The site posed a problem of mixed chemistry: on a set of strands and their adjoining loops, hydrophobic side chains lay close to carboxylates and other polar groups. Covering such a surface removes water from both kinds of group, which is favorable for the first and can be costly for the second. The target was a DUF2283 domain-containing protein from Corynebacterium aquilae, possibly a single domain of it, and the binder was a nanobody (VHH) of 121 residues.

Target sequence: MSFHVTQNTELDVAYIQLNSNPIAQSREIGQTLIVDVDKFDQAVGVELLSLSHIPLPEDIEKLAHVNKNDVAQLKMGLQTIQRSSVSSGSPTNRSRVDATTQTPTLDPC

Starting binder sequence: QVQLVESGGRLVQTGGSLRLSCAASGDISNIYYVGWFRQAPGKEREFVAAIHWGIGITYYADSVAGRFTISRDNAKNTVALQMNSLKPEDTAIYYCAAFDVRDPDPDYDYWGQGTQVTVSS

Backbone model:
């Protein structure tokens, strides 16, 4: 499994990696998201360009093709970013933010 | 492999302007950020500005926002930093870097050798 979340406090960005498929292109969605897609236009990862405004999972799903098997991971990744804070002493410091075993707070039903 | 070479650093007066350039040799992935960091004597290296190589979104440290402008030329594999309204506290060695925010290991980042900028009072 290649799911993970990273944050970079210098850029005020975060990345949710959904799967390990090769990235064929990156698509900017509005001013707040980049979605990396494979050659079938399926999401591989989501880059959040501002930690001040975390999108809803359904907003991303409406604007990008997210594999059914990755939807729960997308929701968990967004929740994890909303809770985490990361400090850094390095100019390019990036931190892996582990998804927790907590039940997601988003209503699944 | 990517190699980065900075140029354009020199001595300038307070309030002056300077343009730095970073030439890349090699293929920069569209998912990389390319940007500038600086290090003053006795201080840690700090972020200055970055641009997303693929889509061109830019980021600036608060200390330089409104004074510095980063730009890219993907056809020439270059990134430039236009520095206006320079202050003595901008004195530093300026480094070009390329990095991937998806990868938590900074050992895979690329760095240039640095170019000295000195701002006299």
């Amino acid at each position: 499994m290649s799911f993970h979340v990273t944050q970079n406090t210098e850029l005020d960005v975060a990345y949710i990696q959904l799967n390990s498929n090769p990235i064929a292109q990156s698509r900017e969605i509005g001013q707040t998201l980049i979605v990396d897609v494979d050659k079938f236009d399926q999401a591989v990862g989501v880059e959040l360009l501002s930690l001040s405004h975390i999108p809803l999972p359904e907003d991303i799903e409406k604007l990008a093709h997210v594999n059914k098997n990755d939807v729960a991971q997308l929701k968990m990744g967004l929740q994890t970013i909303q809770r985490s804070s990361v400090s850094s002493g390095s100019p390019t410091n990036r931190s892996r933010v582990d998804a927790t075993t907590q039940t997601p707070t988003l209503d699944p039903c | 492999q990517v190699q980065l070479v900075e140029s354009g650093g020199r001595l300038v007066q307070t309030g002056g302007s300077l343009r730095l350039s970073c030439a890349a040799s090699g293929d920069i992935s569209n998912i990389y950020y390319v940007g500038w960091f600086r290090q003053a004597p006795g201080k840690e290296r700090e972020f200055v500005a970055a641009i997303h190589w693929g889509i061109g979104i830019t980021y600036y440290a608060d200390s330089v926002a409104g004074r510095f402008t980063i730009s890219r030329d993907n056809a020439k594999n270059t990134v430039a930093l236009q520095m206006n309204s320079l202050k003595p506290e901008d004195t530093a060695i300026y480094y070009c870097a390329a990095f991937d925010v998806r990868d938590p290991d900074p050992d895979y980042d690329y760095w240039g050798q640095g170019t000295q900028v000195t701002v006299s009072s």

All complexes were computed models, and every binding outcome was a prediction drawn from them, with nothing measured. Residues were numbered sequentially along each chain, without an antibody numbering scheme. Each candidate was made from the working design, the best one up to that point, and compared with it.

## Candidate 1: R102E

With the R102E replacement in CDR3, predicted binding deteriorated sharply. The binder's Arg102 had rested against target Tyr15 and Ile23 and made a backbone hydrogen bond to target His4. The variant could not be placed reliably, so its contacts were unknown. Charge reversal near target Asp36 was a plausible cause of the loss. The starting sequence remained the working design.

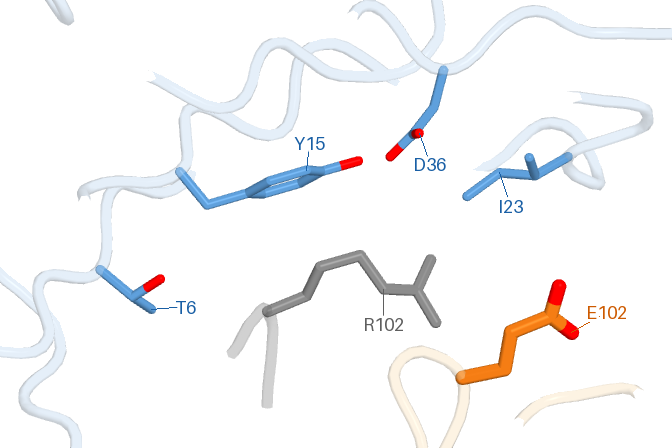
R102E laid onto the earlier design's pose, with the old side chain in gray, the new one in orange, and target Tyr15, Ile23 and Asp36 in blue. The close-ups each come from a single predicted structure, whose polar contacts are dashed; the description keeps to bonds found in a majority of the models.

## Candidate 2: Y59D

Y59D, in CDR2, appeared to leave modeled binding about the same. The binder's Tyr59 had touched target Leu11 and Val13, whereas aspartate reached only Leu11. Elsewhere, binder Tyr32 gained a hydrogen bond to target Glu47, and binder Arg102 traded its contact with target Ile23 for a salt bridge to Asp36. These gains may have offset the missing ring. The replacement was not kept.

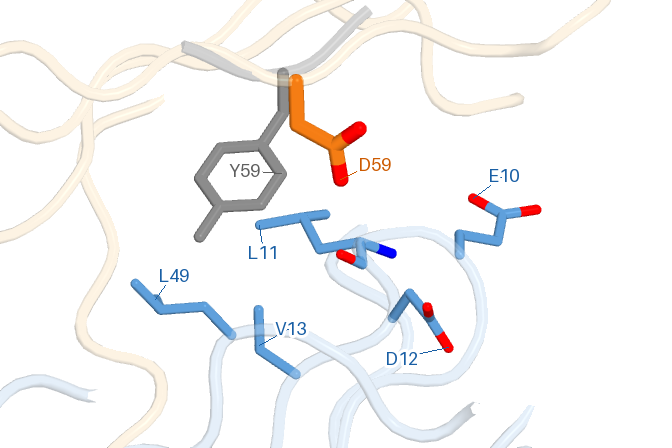
Y59D beside target Leu11, Asp12, Val13 and Leu49.

## Candidate 3: D103N

The CDR3 replacement D103N neither raised nor lowered predicted affinity appreciably. Asparagine retained the backbone hydrogen bond that the binder's Asp103 had made to target Arg94, although binder Ile57 lost contact with target Glu28. The negative charge at position 103 therefore seemed to contribute little. The working design was unchanged.

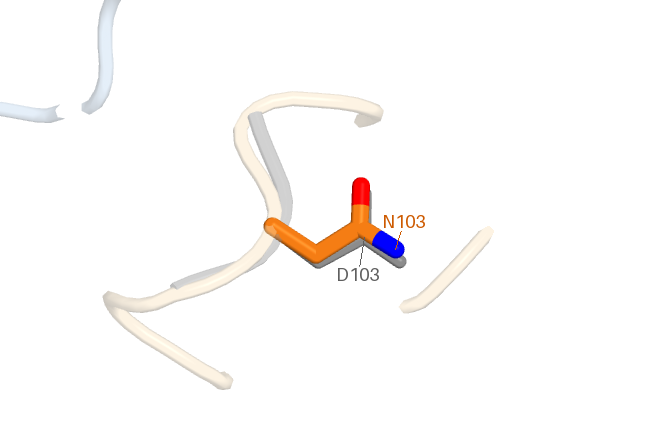
D103N, with no target residue close enough to be drawn.

## Candidate 4: H52F

The H52F variant fell far short of the working design in predicted binding. The binder's His52, in CDR2, had lain against target Ile34, and no dependable arrangement emerged with phenylalanine. A hydrophobic ring might seem a natural partner for isoleucine, but target Glu47 was also nearby. The larger ring, unable to hydrogen bond as histidine does, may have suited that boundary poorly. His52 stayed.

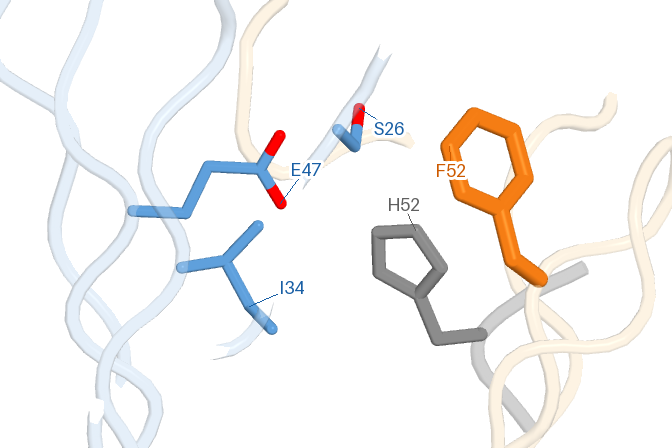
H52F near target Ser26, Ile34 and Glu47.

## Candidate 5: Y33I and Y59F

Bearing Y33I in CDR1 and Y59F in CDR2, the binder was predicted to bind less strongly. Its Tyr33 had contacted target Leu11 and Glu47 and hydrogen bonded to the latter, while its Tyr59 had covered target Leu11 and Val13. The variant's placement was uncertain, and the two effects could not be separated. Since position 59 had tolerated aspartate, suspicion fell more on the loss of Tyr33. Neither replacement was kept.

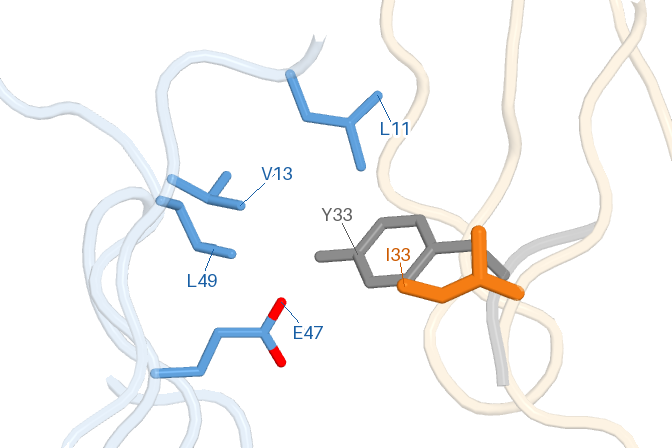
Y33I laid onto the earlier design's pose, with target Leu11, Val13, Glu47 and Leu49.

## Candidate 6: Y33T

For Y33T alone, computed binding deteriorated. Again the model gave no trustworthy geometry. Threonine has a hydroxyl, but its short side chain probably could not reproduce the way the binder's Tyr33 both covered target Leu11 and hydrogen bonded to target Glu47. The working design retained tyrosine.

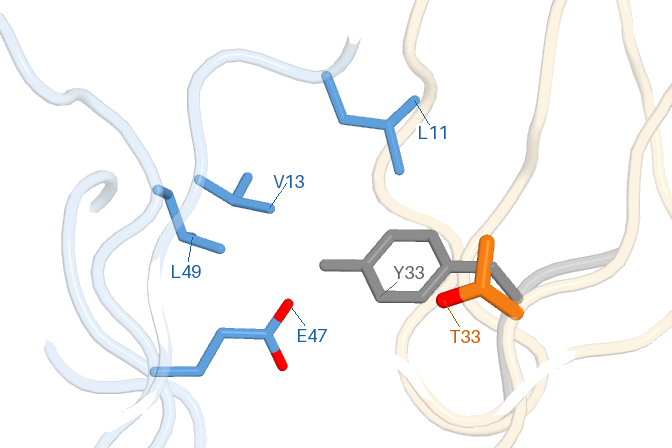
Y33T among target Leu11, Val13, Glu47 and Leu49.

## Candidate 7: D109Y

When D109Y was modeled in CDR3, it appeared to enhance binding greatly. The binder's Asp109 had formed a salt bridge with target Arg94; tyrosine instead hydrogen bonded to target Asn8, and the binder settled differently. Its Tyr32 now contacted and hydrogen bonded to target Glu47, and its Ala50 met target Leu11. Contacts from binder Arg102 to target Ile23 and from binder Pro104 to target Thr6 disappeared.

A salt bridge can be worth little when both charges are already well served by water. Here the benefit may have come from the overall repositioning as much as from the new bond to Asn8. This candidate became the working design.

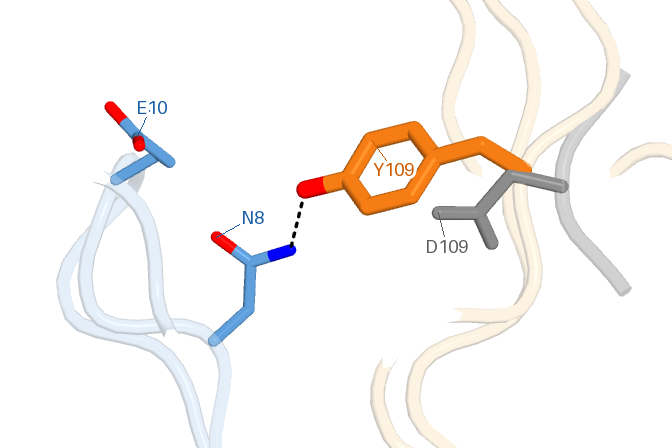
D109Y near target Asn8 and Glu10, with the old binder laid onto the new pose.

## Candidate 8: Y32W and Y109I

Together, Y32W in CDR1 and Y109I in CDR3 lowered predicted affinity. The binder's Trp32 found no lasting partner where tyrosine had engaged target Glu47. Its Ile109 only grazed target Leu106, and the hydrogen bond to target Asn8 was gone. As the binder moved, its Pro104 regained target Thr6, but its Ala50 left target Leu11 and its Tyr59 lost a hydrogen bond to the backbone of target Leu49. Each replacement removed a bonding hydroxyl, so either could have contributed. Both were discarded.

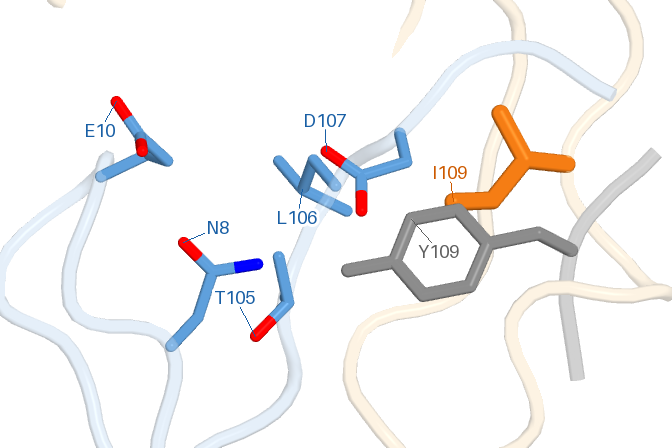
Y109I with target Asn8, Glu10 and Leu106.

## Candidate 9: I55Y and F99M

The variant combining I55Y in CDR2 with F99M in CDR3 underperformed the working design by a wide margin in predicted binding. The binder's Ile55 had sat against target Ile34 and Leu49. Tyrosine kept Ile34 and spread along target Ser26, Arg27 and Glu28, hydrogen bonding to their backbone. Binder Met99, however, held no consistent contact where phenylalanine had met target Leu11.

In the altered orientation, binder Val101 reached target Tyr15 and binder Pro104 reached target Thr6 and Gln7, while binder Tyr32 and Ala50 parted from target Glu47 and Leu11, respectively. The new contacts apparently did not repay these losses, though neither replacement could be blamed alone. The pair was dropped.

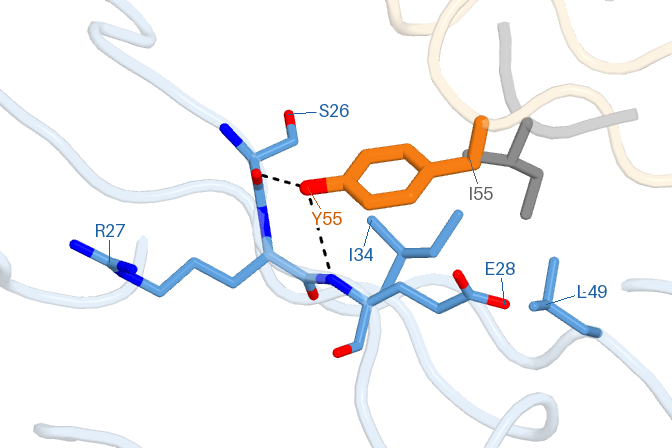
I55Y alongside target Ser26, Arg27, Glu28, Ile34 and Leu49.

## Candidate 10: Y32R and Y108F

Carrying Y32R in CDR1 and Y108F in CDR3, the binder was expected to bind more strongly. Its Tyr32 had engaged target Glu47, whereas arginine formed salt bridges with both Asp36 and Glu47. A long side chain ending in a broad, positive guanidinium group is well suited to neighboring carboxylates. The accompanying shift brought binder Ile57 to target Gln31 and binder Val101 to target Tyr15.

Binder position 108 had no persistent target contact with either ring. Arg32 was thus the likelier source of the gain, but it was never tested alone. Both replacements entered the working design.

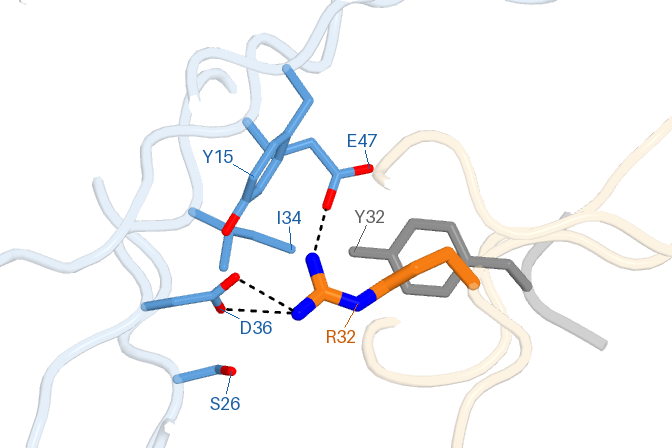
Y32R with target Tyr15, Ile34, Asp36 and Glu47.

## Candidate 11: Y33L

With Y33L in CDR1, predicted binding worsened greatly. The binder's Tyr33 had lain against target Leu11, Val13 and Glu47, hydrogen bonding to the carboxylate; leucine merely brushed Leu11 and Val13. The binder shifted, losing the links from its Ala50, Tyr59 and Phe99 to target Leu11, Leu49 and Asn8, respectively. Along with the isoleucine and threonine candidates, this suggested that the position needed tyrosine's combination of a broad ring and a polar tip. Tyr33 was retained.

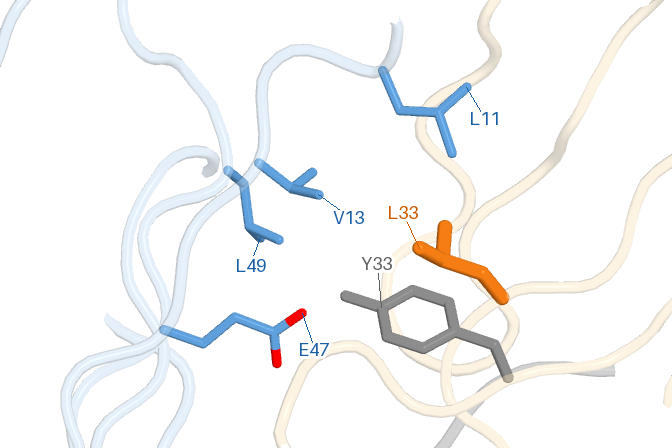
Y33L beside target Leu11, Val13, Glu47 and Leu49.

## Candidate 12: F99L

In the model, the CDR3 replacement F99L appeared to impair binding. The binder's Phe99 had pressed against target Asn8 and Leu11, which leucine scarcely reached. After repositioning, binder Arg102 gained hydrogen bonds to target Gln17 and the backbone of Asn19, but binder Ala50 lost target Leu11, and binder Ile55 and Tyr59 lost their interactions with target Leu49. Hydrophobicity alone seemed insufficient without the ring's reach and flat face. The replacement was set aside.

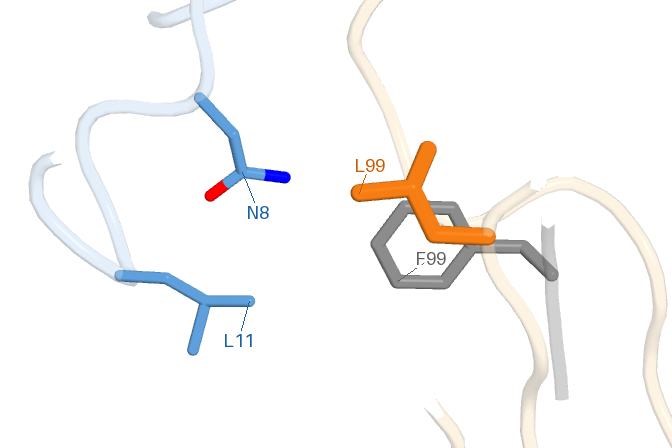
F99L next to target Asn8 and Leu11.

## Candidate 13: R102L

Relative to the working design, R102L in CDR3 lowered computed affinity. Leucine preserved arginine's contact with target Tyr15 and added Gln17, and binder Pro104 met target Thr6. Yet the binder moved, separating its Phe99 from target Asn8 and its Val101 from target Val13 and Ala14. Local packing had apparently come at the expense of the neighboring loop residues. Arg102 stayed in the binder.

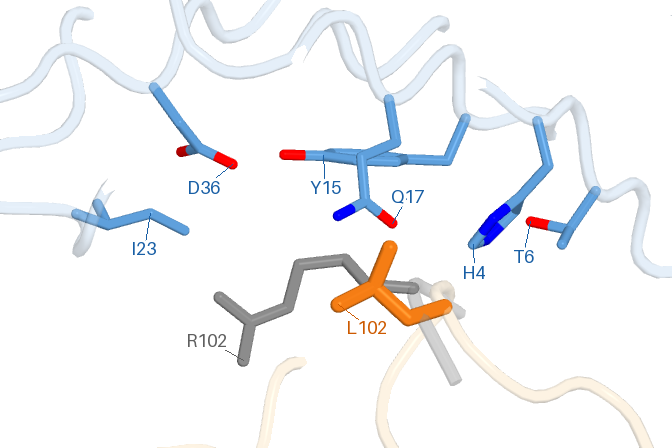
R102L with target His4, Tyr15, Gln17 and Asp36.

## Candidate 14: F99I and R102K

The double CDR3 variant, F99I with R102K, trailed far behind the working design in predicted binding. Binder Ile99 made only marginal contact with target Asn8 and Leu11, the partners of phenylalanine, and binder Lys102 did not sustain arginine's contact with target Tyr15. In the shifted complex, binder Ala50 also left target Leu11, and binder Val101 left target Val13 and Ala14. Conserving hydrophobicity and charge did not conserve the fit, although each replacement's share was unresolved. Neither was adopted.

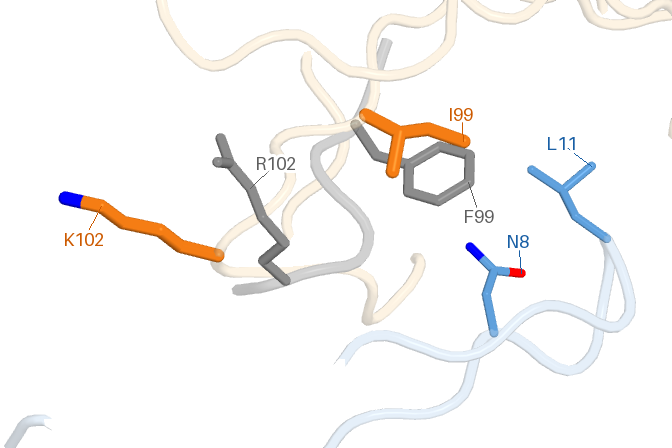
R102K and F99I, with the old binder laid onto the new pose and target Asn8 and Leu11 drawn.

## Candidate 15: Y59E and F99V

With Y59E in CDR2 and F99V in CDR3, the binder was predicted to hold the target less tightly. Its Tyr59 had covered target Leu11 and Val13 and hydrogen bonded to the backbone of Leu49; glutamate only skimmed Leu11 and Leu49. Binder Val99 lost target Asn8 and hardly met Leu11. The binder also moved, breaking the hydrogen bond from its His52 to target Glu47 and the contacts of its Ala50 and Ile55 with target Leu11 and Leu49, respectively. The result fitted a preference for phenylalanine at position 99, but left the cost of Y59E unknown. The working design stood.

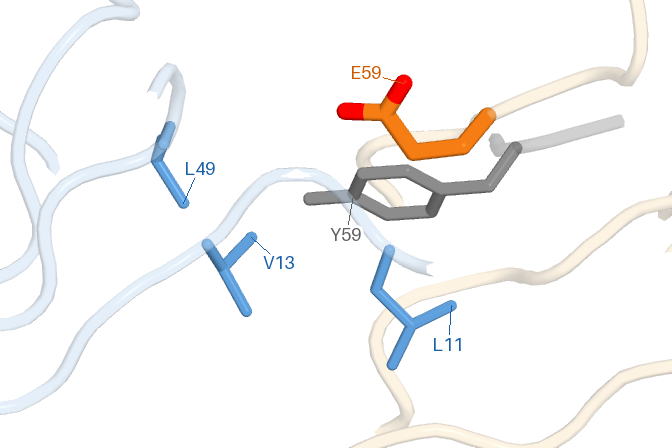
Y59E near target Leu11, Val13 and Leu49.

## Candidate 16: V101I

For the V101I variant in CDR3, predicted binding improved. The binder's Val101 had made a backbone hydrogen bond to target Thr6 and nestled against Val13, Ala14, Tyr15 and Glu47. Isoleucine kept all of these and, with some adjustment of the binder's position, also reached target Gln7 and Asn8. Both side chains branch at the beta carbon and favor extended backbones, so the added carbon probably filled spare room while preserving the loop's shape. V101I was carried forward.

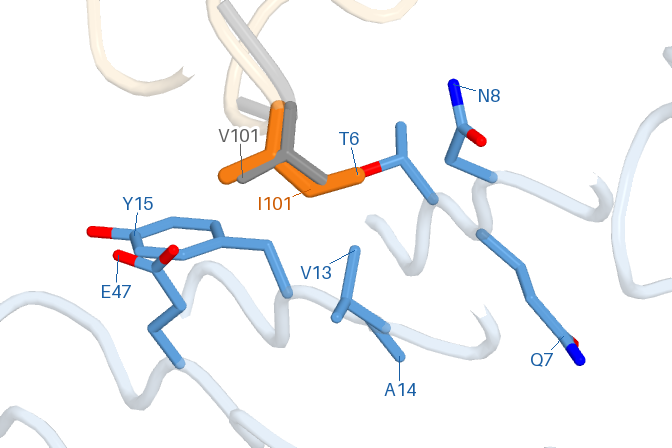
V101I among target Thr6, Gln7, Asn8, Val13, Ala14, Tyr15 and Glu47.

## Candidate 17: R102L

Modeled on the working design that now contained Ile101, R102L appeared to impair binding severely. Leucine still touched target Tyr15, but lacked the backbone hydrogen bond that the binder's Arg102 had made to target His4. Binder Phe99 lost target Asn8, and binder Ile101 lost target Gln7 and Glu47. As before, the damage spread along CDR3, suggesting that arginine helped to seat this segment. The replacement was rejected.

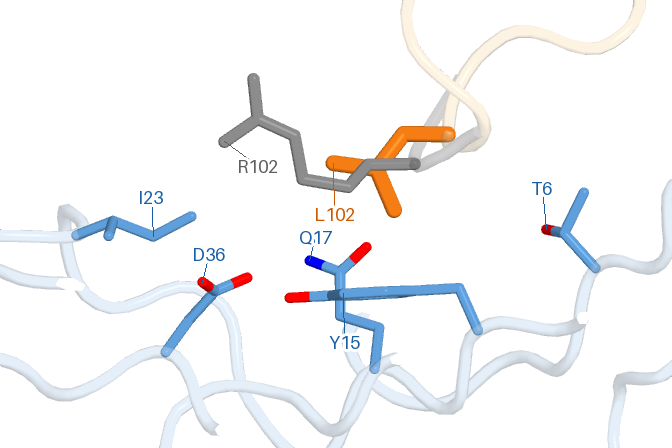
R102L with target Thr6, Tyr15, Gln17, Ile23 and Asp36.

## Candidate 18: D105N

For D105N in CDR3, predicted affinity was similar to that of the working design. Neither aspartate nor asparagine made a stable contact with the target, so removing the charge presumably changed little at the interface. The replacement was not carried forward.

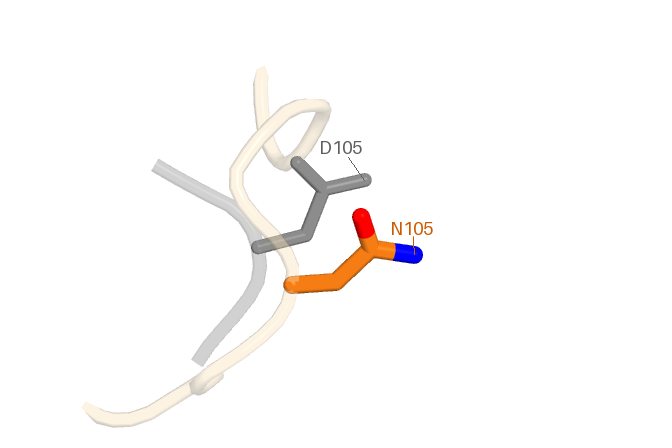
D105N, with every target residue too distant to be drawn.

## The resulting design

Candidate 16 was the best overall, differing from the start by Y32R, V101I, Y108F and D109Y. Its predicted binding was far better than that of the starting design, and its interface was modeled with confidence.

Final binder sequence: QVQLVESGGRLVQTGGSLRLSCAASGDISNIRYVGWFRQAPGKEREFVAAIHWGIGITYYADSVAGRFTISRDNAKNTVALQMNSLKPEDTAIYYCAAFDIRDPDPDFYYWGQGTQVTVSS

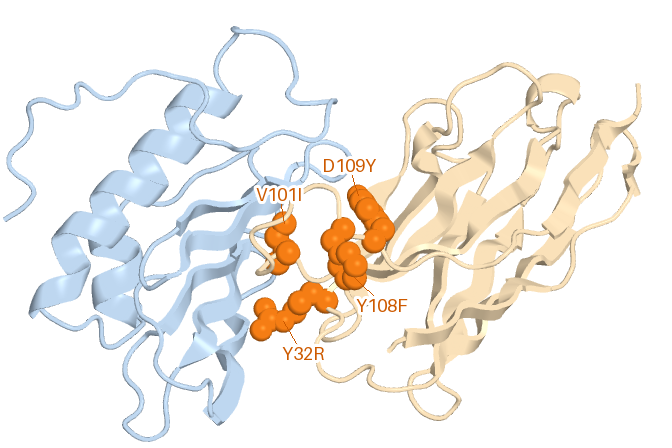
The whole final complex, with the target in pale blue, the binder in pale orange, and the side chains changed by Y32R, V101I, Y108F and D109Y as orange spheres.

## What the predictions favored

Around target Asp36 and Glu47, the predictions favored a binder offering positive charge and hydrogen bonds. Its Arg32, introduced together with Phe108, bridged both carboxylates, while its Tyr33 and His52 bonded to Glu47 and covered adjacent hydrophobic side chains. Binder Ile55 and Ile57 supplied aliphatic packing around target Ile34 and Leu49, and binder Phe47, Ala50 and Tyr59 helped surround target Leu11. The requirements of these supporting positions were less well established, and position 59 had tolerated aspartate in the starting design.

In the binder's CDR3, the models preferred phenylalanine at 99 against target Asn8 and Leu11, isoleucine at 101 along the target's strands, arginine at 102 beside target Tyr15, and tyrosine at 109 within hydrogen bonding reach of target Asn8. Removing the charge at binder position 103 or 105 mattered little.

The predictions argued against smaller, nonaromatic side chains at binder positions 33 and 99, phenylalanine at 52, and glutamate or leucine at 102. They also disfavored contacts gained at the edge of the site when these came with a looser hold on target Asn8, Leu11 or Glu47.